# Swaps in a nanobody against a transglycosylase SLT domain-containing protein

The nanobody covered a mostly helical surface on its target, a transglycosylase SLT domain-containing protein from Pseudomonadota. Its CDR2 lay along a helix near the target's N-terminus, while CDR3 followed the adjoining loop and reached a helix near the C-terminus.

Target sequence: MTQKPAVGSQSAQLTTTKDTNESARLIEIRALVEANNRSKLGTDLIICQIYMESRFDAHAGAGHDARGLMQMQRQGVQQVFKYRKQKELGHMPSDAQTQAAFAEGAALHDSNAIFDEATNIGLGTEYMQYWLDTSPSIAAAYARYRGVANGIYYKKISECAERLHADPTSMQLLREMVK

Starting nanobody: QVQLVESGGALVQPGGSLRLSCAASGFSISSYAMRWYRQAPGKEREWVAAISRVLSYATYEDSVKGRFTISRDDARNTVYLQMNSLKPEDTAVYYCAAIDASRSPILVVDDSYTHWGQGTQVTVSS

Folding the sequences together gives this model.
Amino acid sequence: MTQKPAVGSQSAQLTTTKDTNESARLIEIRALVEANNRSKLGTDLIICQIYMESRFDAHAGAGHDARGLMQMQRQGVQQVFKYRKQKELGHMPSDAQTQAAFAEGAALHDSNAIFDEATNIGLGTEYMQYWLDTSPSIAAAYARYRGVANGIYYKKISECAERLHADPTSMQLLREMVK
Amino acid sequence: QVQLVESGGALVQPGGSLRLSCAASGFSISSYAMRWYRQAPGKEREWVAAISRVLSYATYEDSVKGRFTISRDDARNTVYLQMNSLKPEDTAVYYCAAIDASRSPILVVDDSYTHWGQGTQVTVSS
Repeated sequence: MTQKPAVGSQSAQLTTTKDTNESARLIEIRALVEANNRSKLGTDLIICQIYMESRFDAHAGAGHDARGLMQMQRQGVQQVFKYRKQKELGHMPSDAQTQAAFAEGAALHDSNAIFDEATNIGLGTEYMQYWLDTSPSIAAAYARYRGVANGIYYKKISECAERLHADPTSMQLLREMVK
Repeated sequence: QVQLVESGGALVQPGGSLRLSCAASGFSISSYAMRWYRQAPGKEREWVAAISRVLSYATYEDSVKGRFTISRDDARNTVYLQMNSLKPEDTAVYYCAAIDASRSPILVVDDSYTHWGQGTQVTVSS
């Protein structure tokens, strides 16, 4: 996080320009998640995941493979497009259909559209739903998503999500999660 | 009794406009993200527009961006879809849905988190 300390006053409605921007950003992210969540995961969990991935920076990862609010990698976007095709068909796509879906996913990932906040959250939550659909538990889904079996990532975001649910505008909780 | 009732569907000419309403009773929409879906004959139901509970942020499917506007009026317990520049491909039954986005921080697994309306027919034909 490259954020500087906030300057000025402090109220739930209005503080300094920096505090107002951070508070307003969390509210904005919550609205974006509510509108674009394509998974059965809770709003607060997805908010905490977005903060873990990008610190709410819609352009995180420009010039790199992991891109945007949910840090979508090319392979992840390709998997989402394949999964969309599978659901449309009602069965596994053919090799040709898979390659066509992968080409579409790669084209989106390689374009500026990947940085669009609504698009990125939609793709990222579809990708999480794929892992949920193919895993025996949420913890397993996140372990597979991360490629790491220790469960630390999911433990952090789930604990933060429970706290954020009770205190929905607290940037402090998000900053504490990433320390 | 929990209910969502859509209205305003009609037959209109291409290029015309319609305003759909979705009135809720038995619960308050203020706790819900609201969505419009549509289903054309022989097709699966598809998402059209969504509006968040917080800030009333609106998001649209690509084919309707710039033509359709979703809005909410929590005091009247009603959601709207203003449809302009209608095309024959917009012909469908339109449904609204209420999703309790704030109920569980981790997982939404229960159909009680979602309420559906019965639909209103929109037909765009010359």

All structures and effects on binding were computed, and none was tested experimentally. Residues are numbered sequentially along each chain, without an antibody scheme, and belong to the nanobody unless marked as the target's. Each candidate was compared with its parent, the best design up to that point.

1. S52V and T59N were made together in CDR2, where Ser52 lay against target Ala31 and Glu34, and Thr59 hydrogen-bonded to target Asn36. With both installed, the candidate was predicted to be a far inferior binder and was dropped. It could not be placed reliably on the target. A branched valine may have crowded the helix, but the two swaps were not separated.

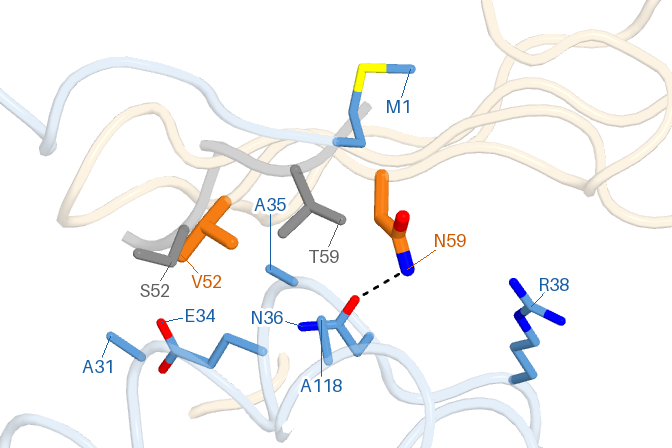
S52V and T59N, with old side chains in gray, new ones in orange and target residues, including Ala31, Glu34 and Asn36, in blue. Dashes in these pictures mark polar contacts in a single prediction; the text counts only contacts that most of the models share.

2. I106L altered a CDR3 residue that made a backbone hydrogen bond to target Gly42 and touched target Leu45 and Ser158. With leucine in place, modelled binding was far better, and the candidate became the parent. Leu106 kept the backbone bond and rested on target Ser158 and Glu162, while Tyr57 lost a hydrogen bond to target Glu28. Leucine's shape may have suited the site, although the contacts did not explain so large a gain.

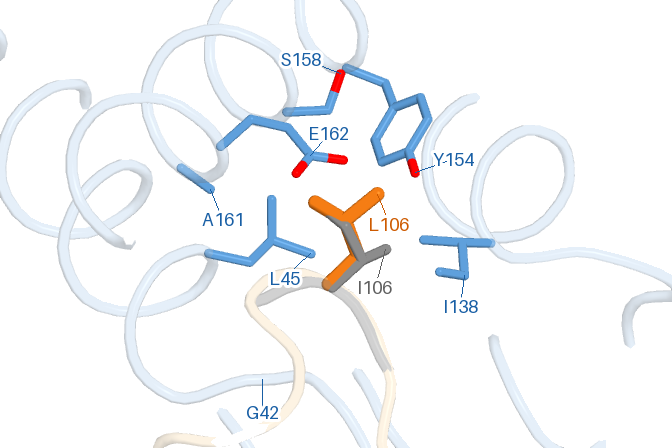
I106L among target Gly42, Leu45, Ser158 and Glu162.

3. L55F enlarged a CDR2 leucine that sat against target Ile27, Glu28 and Ala31. The variant was dropped, with far weaker predicted binding. Phe55 no longer reached target Ala31, and nearby Ser52 and Val54 also lost contacts with the helix. The rigid ring probably kept the loop from seating closely.

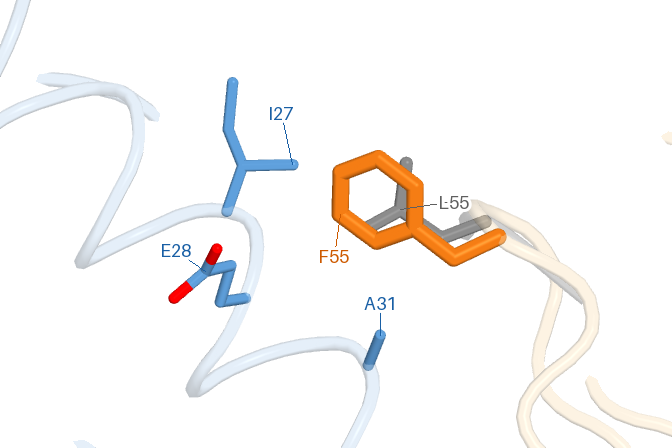
L55F beside target Ile27, Glu28 and Ala31.

4. A58T changed a CDR2 alanine that had no consistent contact with the target. Following the swap, the complex showed improved computed binding, and Thr58 was carried forward. It only grazed target Met1, Thr2 and Gln3, but Glu61 gained a salt bridge to target Arg38. The benefit may therefore have been indirect.

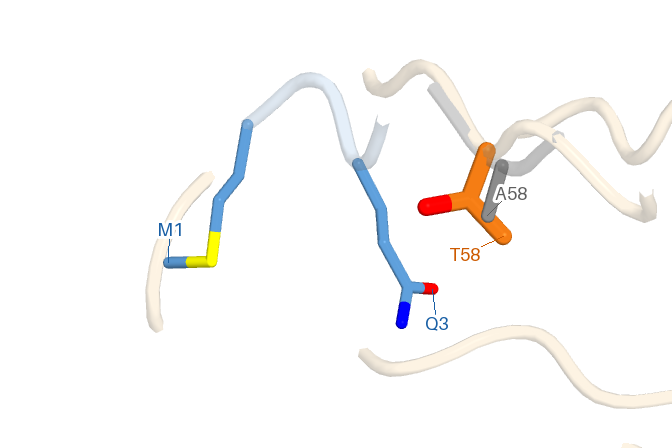
A58T near target Met1 and Gln3.

5. P105T replaced a CDR3 proline that shared a backbone hydrogen bond with target Leu45 and leaned on target Ala161, Glu162 and His165. The predicted verdict was roughly neutral for binding, and the parent was retained. Thr105 made no lasting contact, and Leu106 drew away from target Ser158. The contacts did not explain why these losses cost so little.

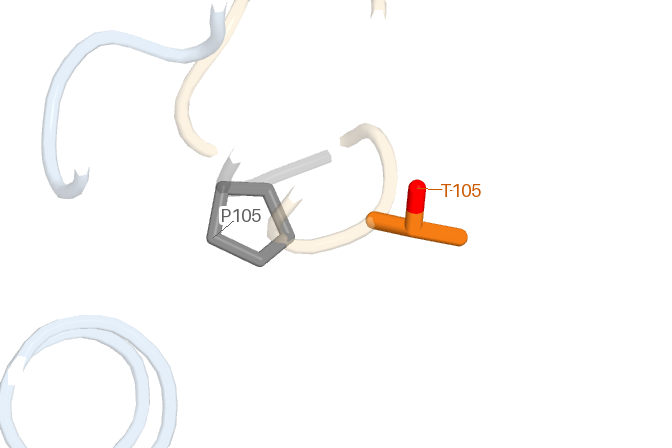
P105T, with the old binder laid onto the new pose and no target residue close enough to draw.

6. Y57L exchanged a CDR2 tyrosine that covered target Ala31 and Leu32 and, in this parent, reached target Lys4 and Pro5. With leucine installed, the candidate was expected to be an inferior binder and was set aside. Leu57 kept the helix contacts but not those near the target's N-terminus. It probably offered less packing surface than the aromatic ring.

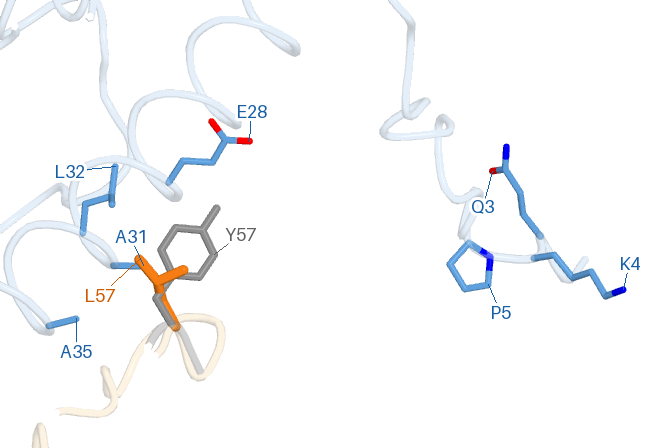
Y57L with target Lys4, Pro5, Ala31 and Leu32.

7. A101V and L106I were combined in CDR3, the latter restoring the starting residue. Ala101 had only brushed target Thr43, while Leu106 bonded to the backbone of target Gly42 and, in this parent, touched target Leu45 and Ser158. With both in place, the nanobody was predicted to bind better and became the parent. Val101 rested on target Glu34, and Ile106 kept the leucine's contacts. Pro105 gained contact with target Asp44, and Val108 with target Leu41 and Gly42, while Leu107 left target Leu41. The loop may have settled more snugly, but neither swap could be credited alone.

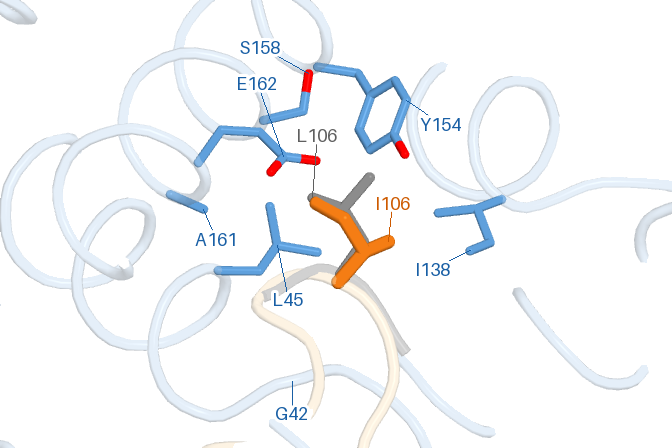
L106I among target Gly42, Leu45 and Ser158.

8. L107I moved the branch point of a CDR3 side chain that touched target Ile138. The variant brought no clear gain or loss in predicted binding and was not kept. Ile107 added contact with target Lys40, and Val101 gained a backbone hydrogen bond to target Thr43, but Val108 lost its packing against target Leu41 and Gly42. These changes may have cancelled out.

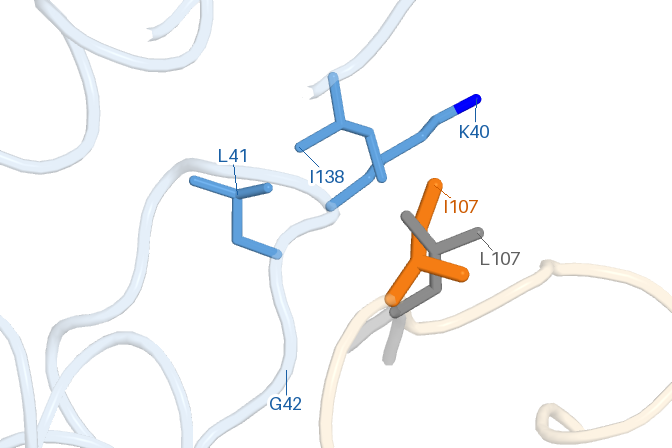
L107I beside target Lys40, Leu41, Gly42 and Ile138.

9. R35H replaced the CDR1 arginine that hydrogen-bonded to the backbone of target Asn37. Following the swap, the modelled complex showed impaired binding, so Arg35 stayed. His35 lost that bond and only skimmed target Glu34. Val101 gained a backbone bond to target Thr43, while Val108 and Val109 lost packing along the target loop. Histidine was probably too short to stand in for arginine.

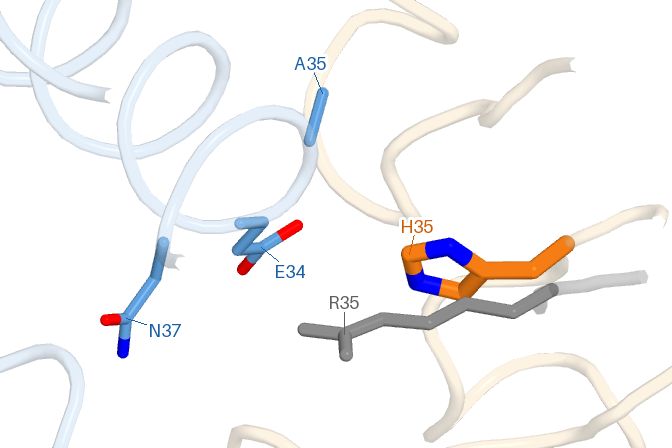
R35H near target Glu34, Ala35 and Asn37.

10. T59Y put a ring in place of the threonine that touched target Ala35 and hydrogen-bonded to target Asn36. The computed effect on binding was about neutral, and the parent stood. Tyr59 instead lay against target Arg38 and hydrogen-bonded to it, and framework Trp47 met target Ala35 and Asn36. Val108 and Val109 lost packing on the target loop. One set of contacts apparently compensated for another.

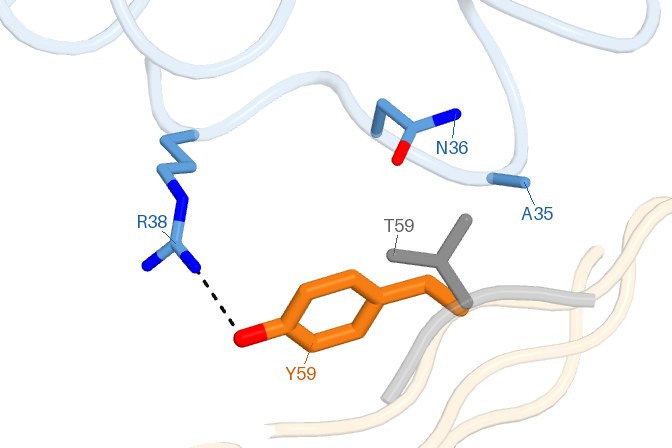
T59Y with target Ala35, Asn36 and Arg38.

11. S52H changed the serine that sat against target Ala31 and Glu34. With histidine installed, the candidate was predicted to be a much poorer binder and was discarded. No dependable bound arrangement emerged. The space between CDR2 and the helix was likely too tight for a ring.

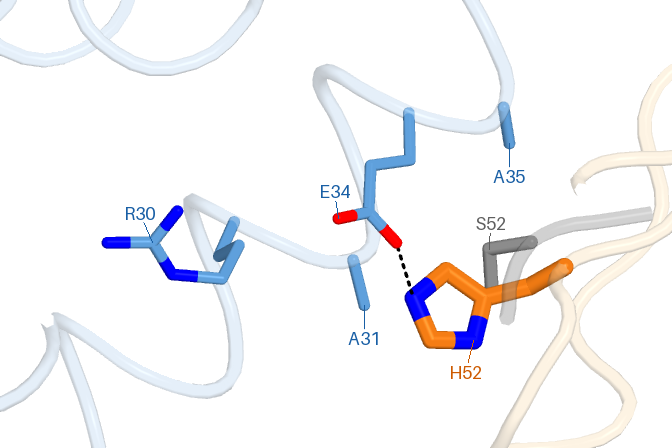
S52H beside target Arg30, Ala31, Glu34 and Ala35.

12. Y57G removed the side chain that covered target Ala31 and Leu32. With glycine in place, the nanobody was expected to bind far worse, and Tyr57 was retained. The candidate's position on the target was uncertain. Together with the milder loss for leucine, this suggested a need for side-chain bulk, although glycine may also have loosened the loop.

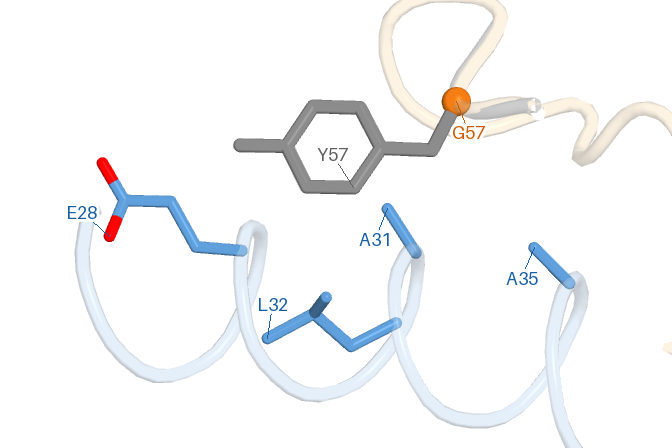
Y57G, with the variant laid onto the earlier design's pose near target Ala31 and Leu32.

13. R53A and I106V shortened side chains in CDR2 and CDR3. Arg53 formed a salt bridge with target Glu34, close to the like charge of target Arg30, and Ile106 bonded to the backbone of target Gly42 and touched target Leu45 and Ser158. The variant was dropped, its predicted binding far worse. Ala53 kept only a backbone hydrogen bond to target Glu34. Val106 touched target Ser158 and Glu162 but lost its backbone bond. Val108 also lost packing, although Val109 gained a backbone bond to target Lys40. The missing salt bridge, the altered CDR3 pairing or both could have been responsible.

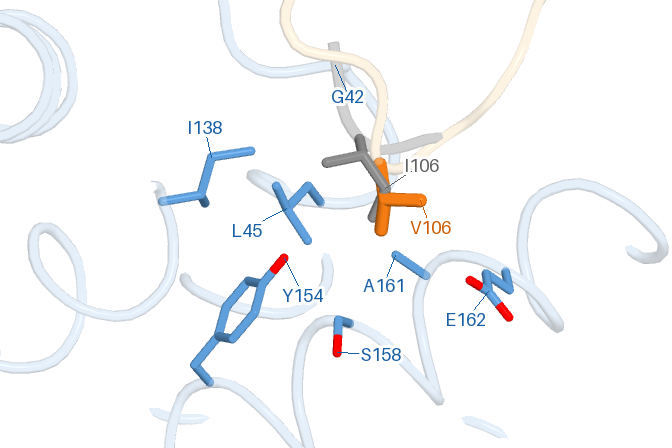
I106V among target Gly42, Leu45, Ser158 and Glu162.

14. S52N substituted an amide for the serine hydroxyl next to target Ala31 and Glu34. Following the swap, computed binding was severely impaired, and the parent was kept. The complex could not be modelled with confidence. Every replacement tried here was larger than serine, which pointed to limited room even for polar groups.

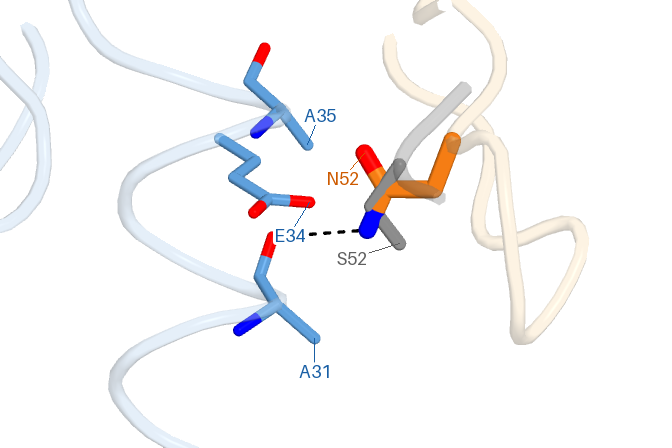
S52N beside target Ala31, Glu34 and Ala35.

15. L107Y introduced an aromatic ring where leucine touched target Ile138. The swap was predicted to be essentially neutral for binding and was not adopted. Tyr107 touched target Lys40 and Ile138, and Trp47 gained contact with target Ala35 and Asn36, while Val108 and Val109 lost packing on the target loop. As with isoleucine, the position seemed to accept a different shape without benefit.

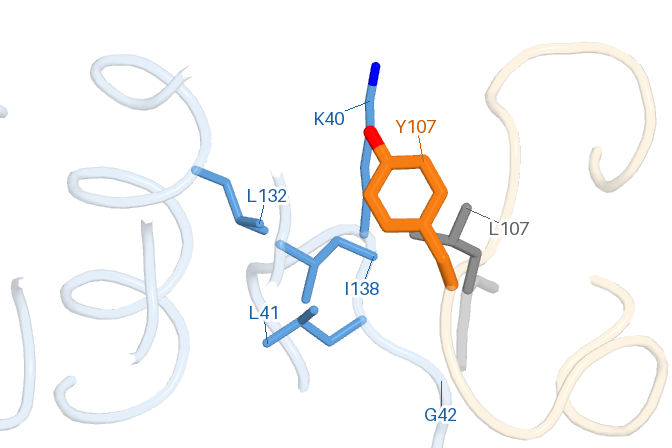
L107Y beside target Lys40, Leu41, Gly42, Leu132 and Ile138.

The best design overall was candidate 7, which differed from the start by A58T and A101V. It was predicted to bind far better than the starting nanobody, and its interface was modelled with confidence.

Final nanobody: QVQLVESGGALVQPGGSLRLSCAASGFSISSYAMRWYRQAPGKEREWVAAISRVLSYTTYEDSVKGRFTISRDDARNTVYLQMNSLKPEDTAVYYCAAIDVSRSPILVVDDSYTHWGQGTQVTVSS

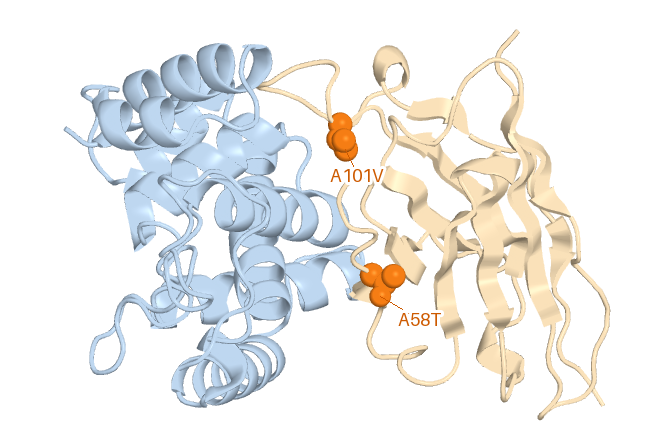
The final complex, with the target in pale blue, the nanobody in pale orange and the side chains changed by A58T and A101V as orange spheres.

Along the target helix bearing Ala31 and Glu34, the predictions favored a closely fitted CDR2: a small serine at 52, leucine at 55 and a broad aromatic side chain at 57. They also favored threonine at 58 and, in CDR1, a long arginine at 35 reaching the backbone of target Asn37. Arg53 supplied a salt bridge to target Glu34, though its contribution was never isolated.

In CDR3, the favored design paired the backbones of Ile106 and Val108 with target Gly42 and Lys40. Position 106 suited a large aliphatic residue: leucine was preferred alongside Ala101, and Val101 with Ile106 did better still. Positions 59, 105 and 107 tolerated T59Y, P105T, L107I and L107Y without gain. The predictions argued against enlarging Ser52, placing phenylalanine at 55, shrinking Tyr57 or Arg35, and shortening Arg53 and Ile106 together.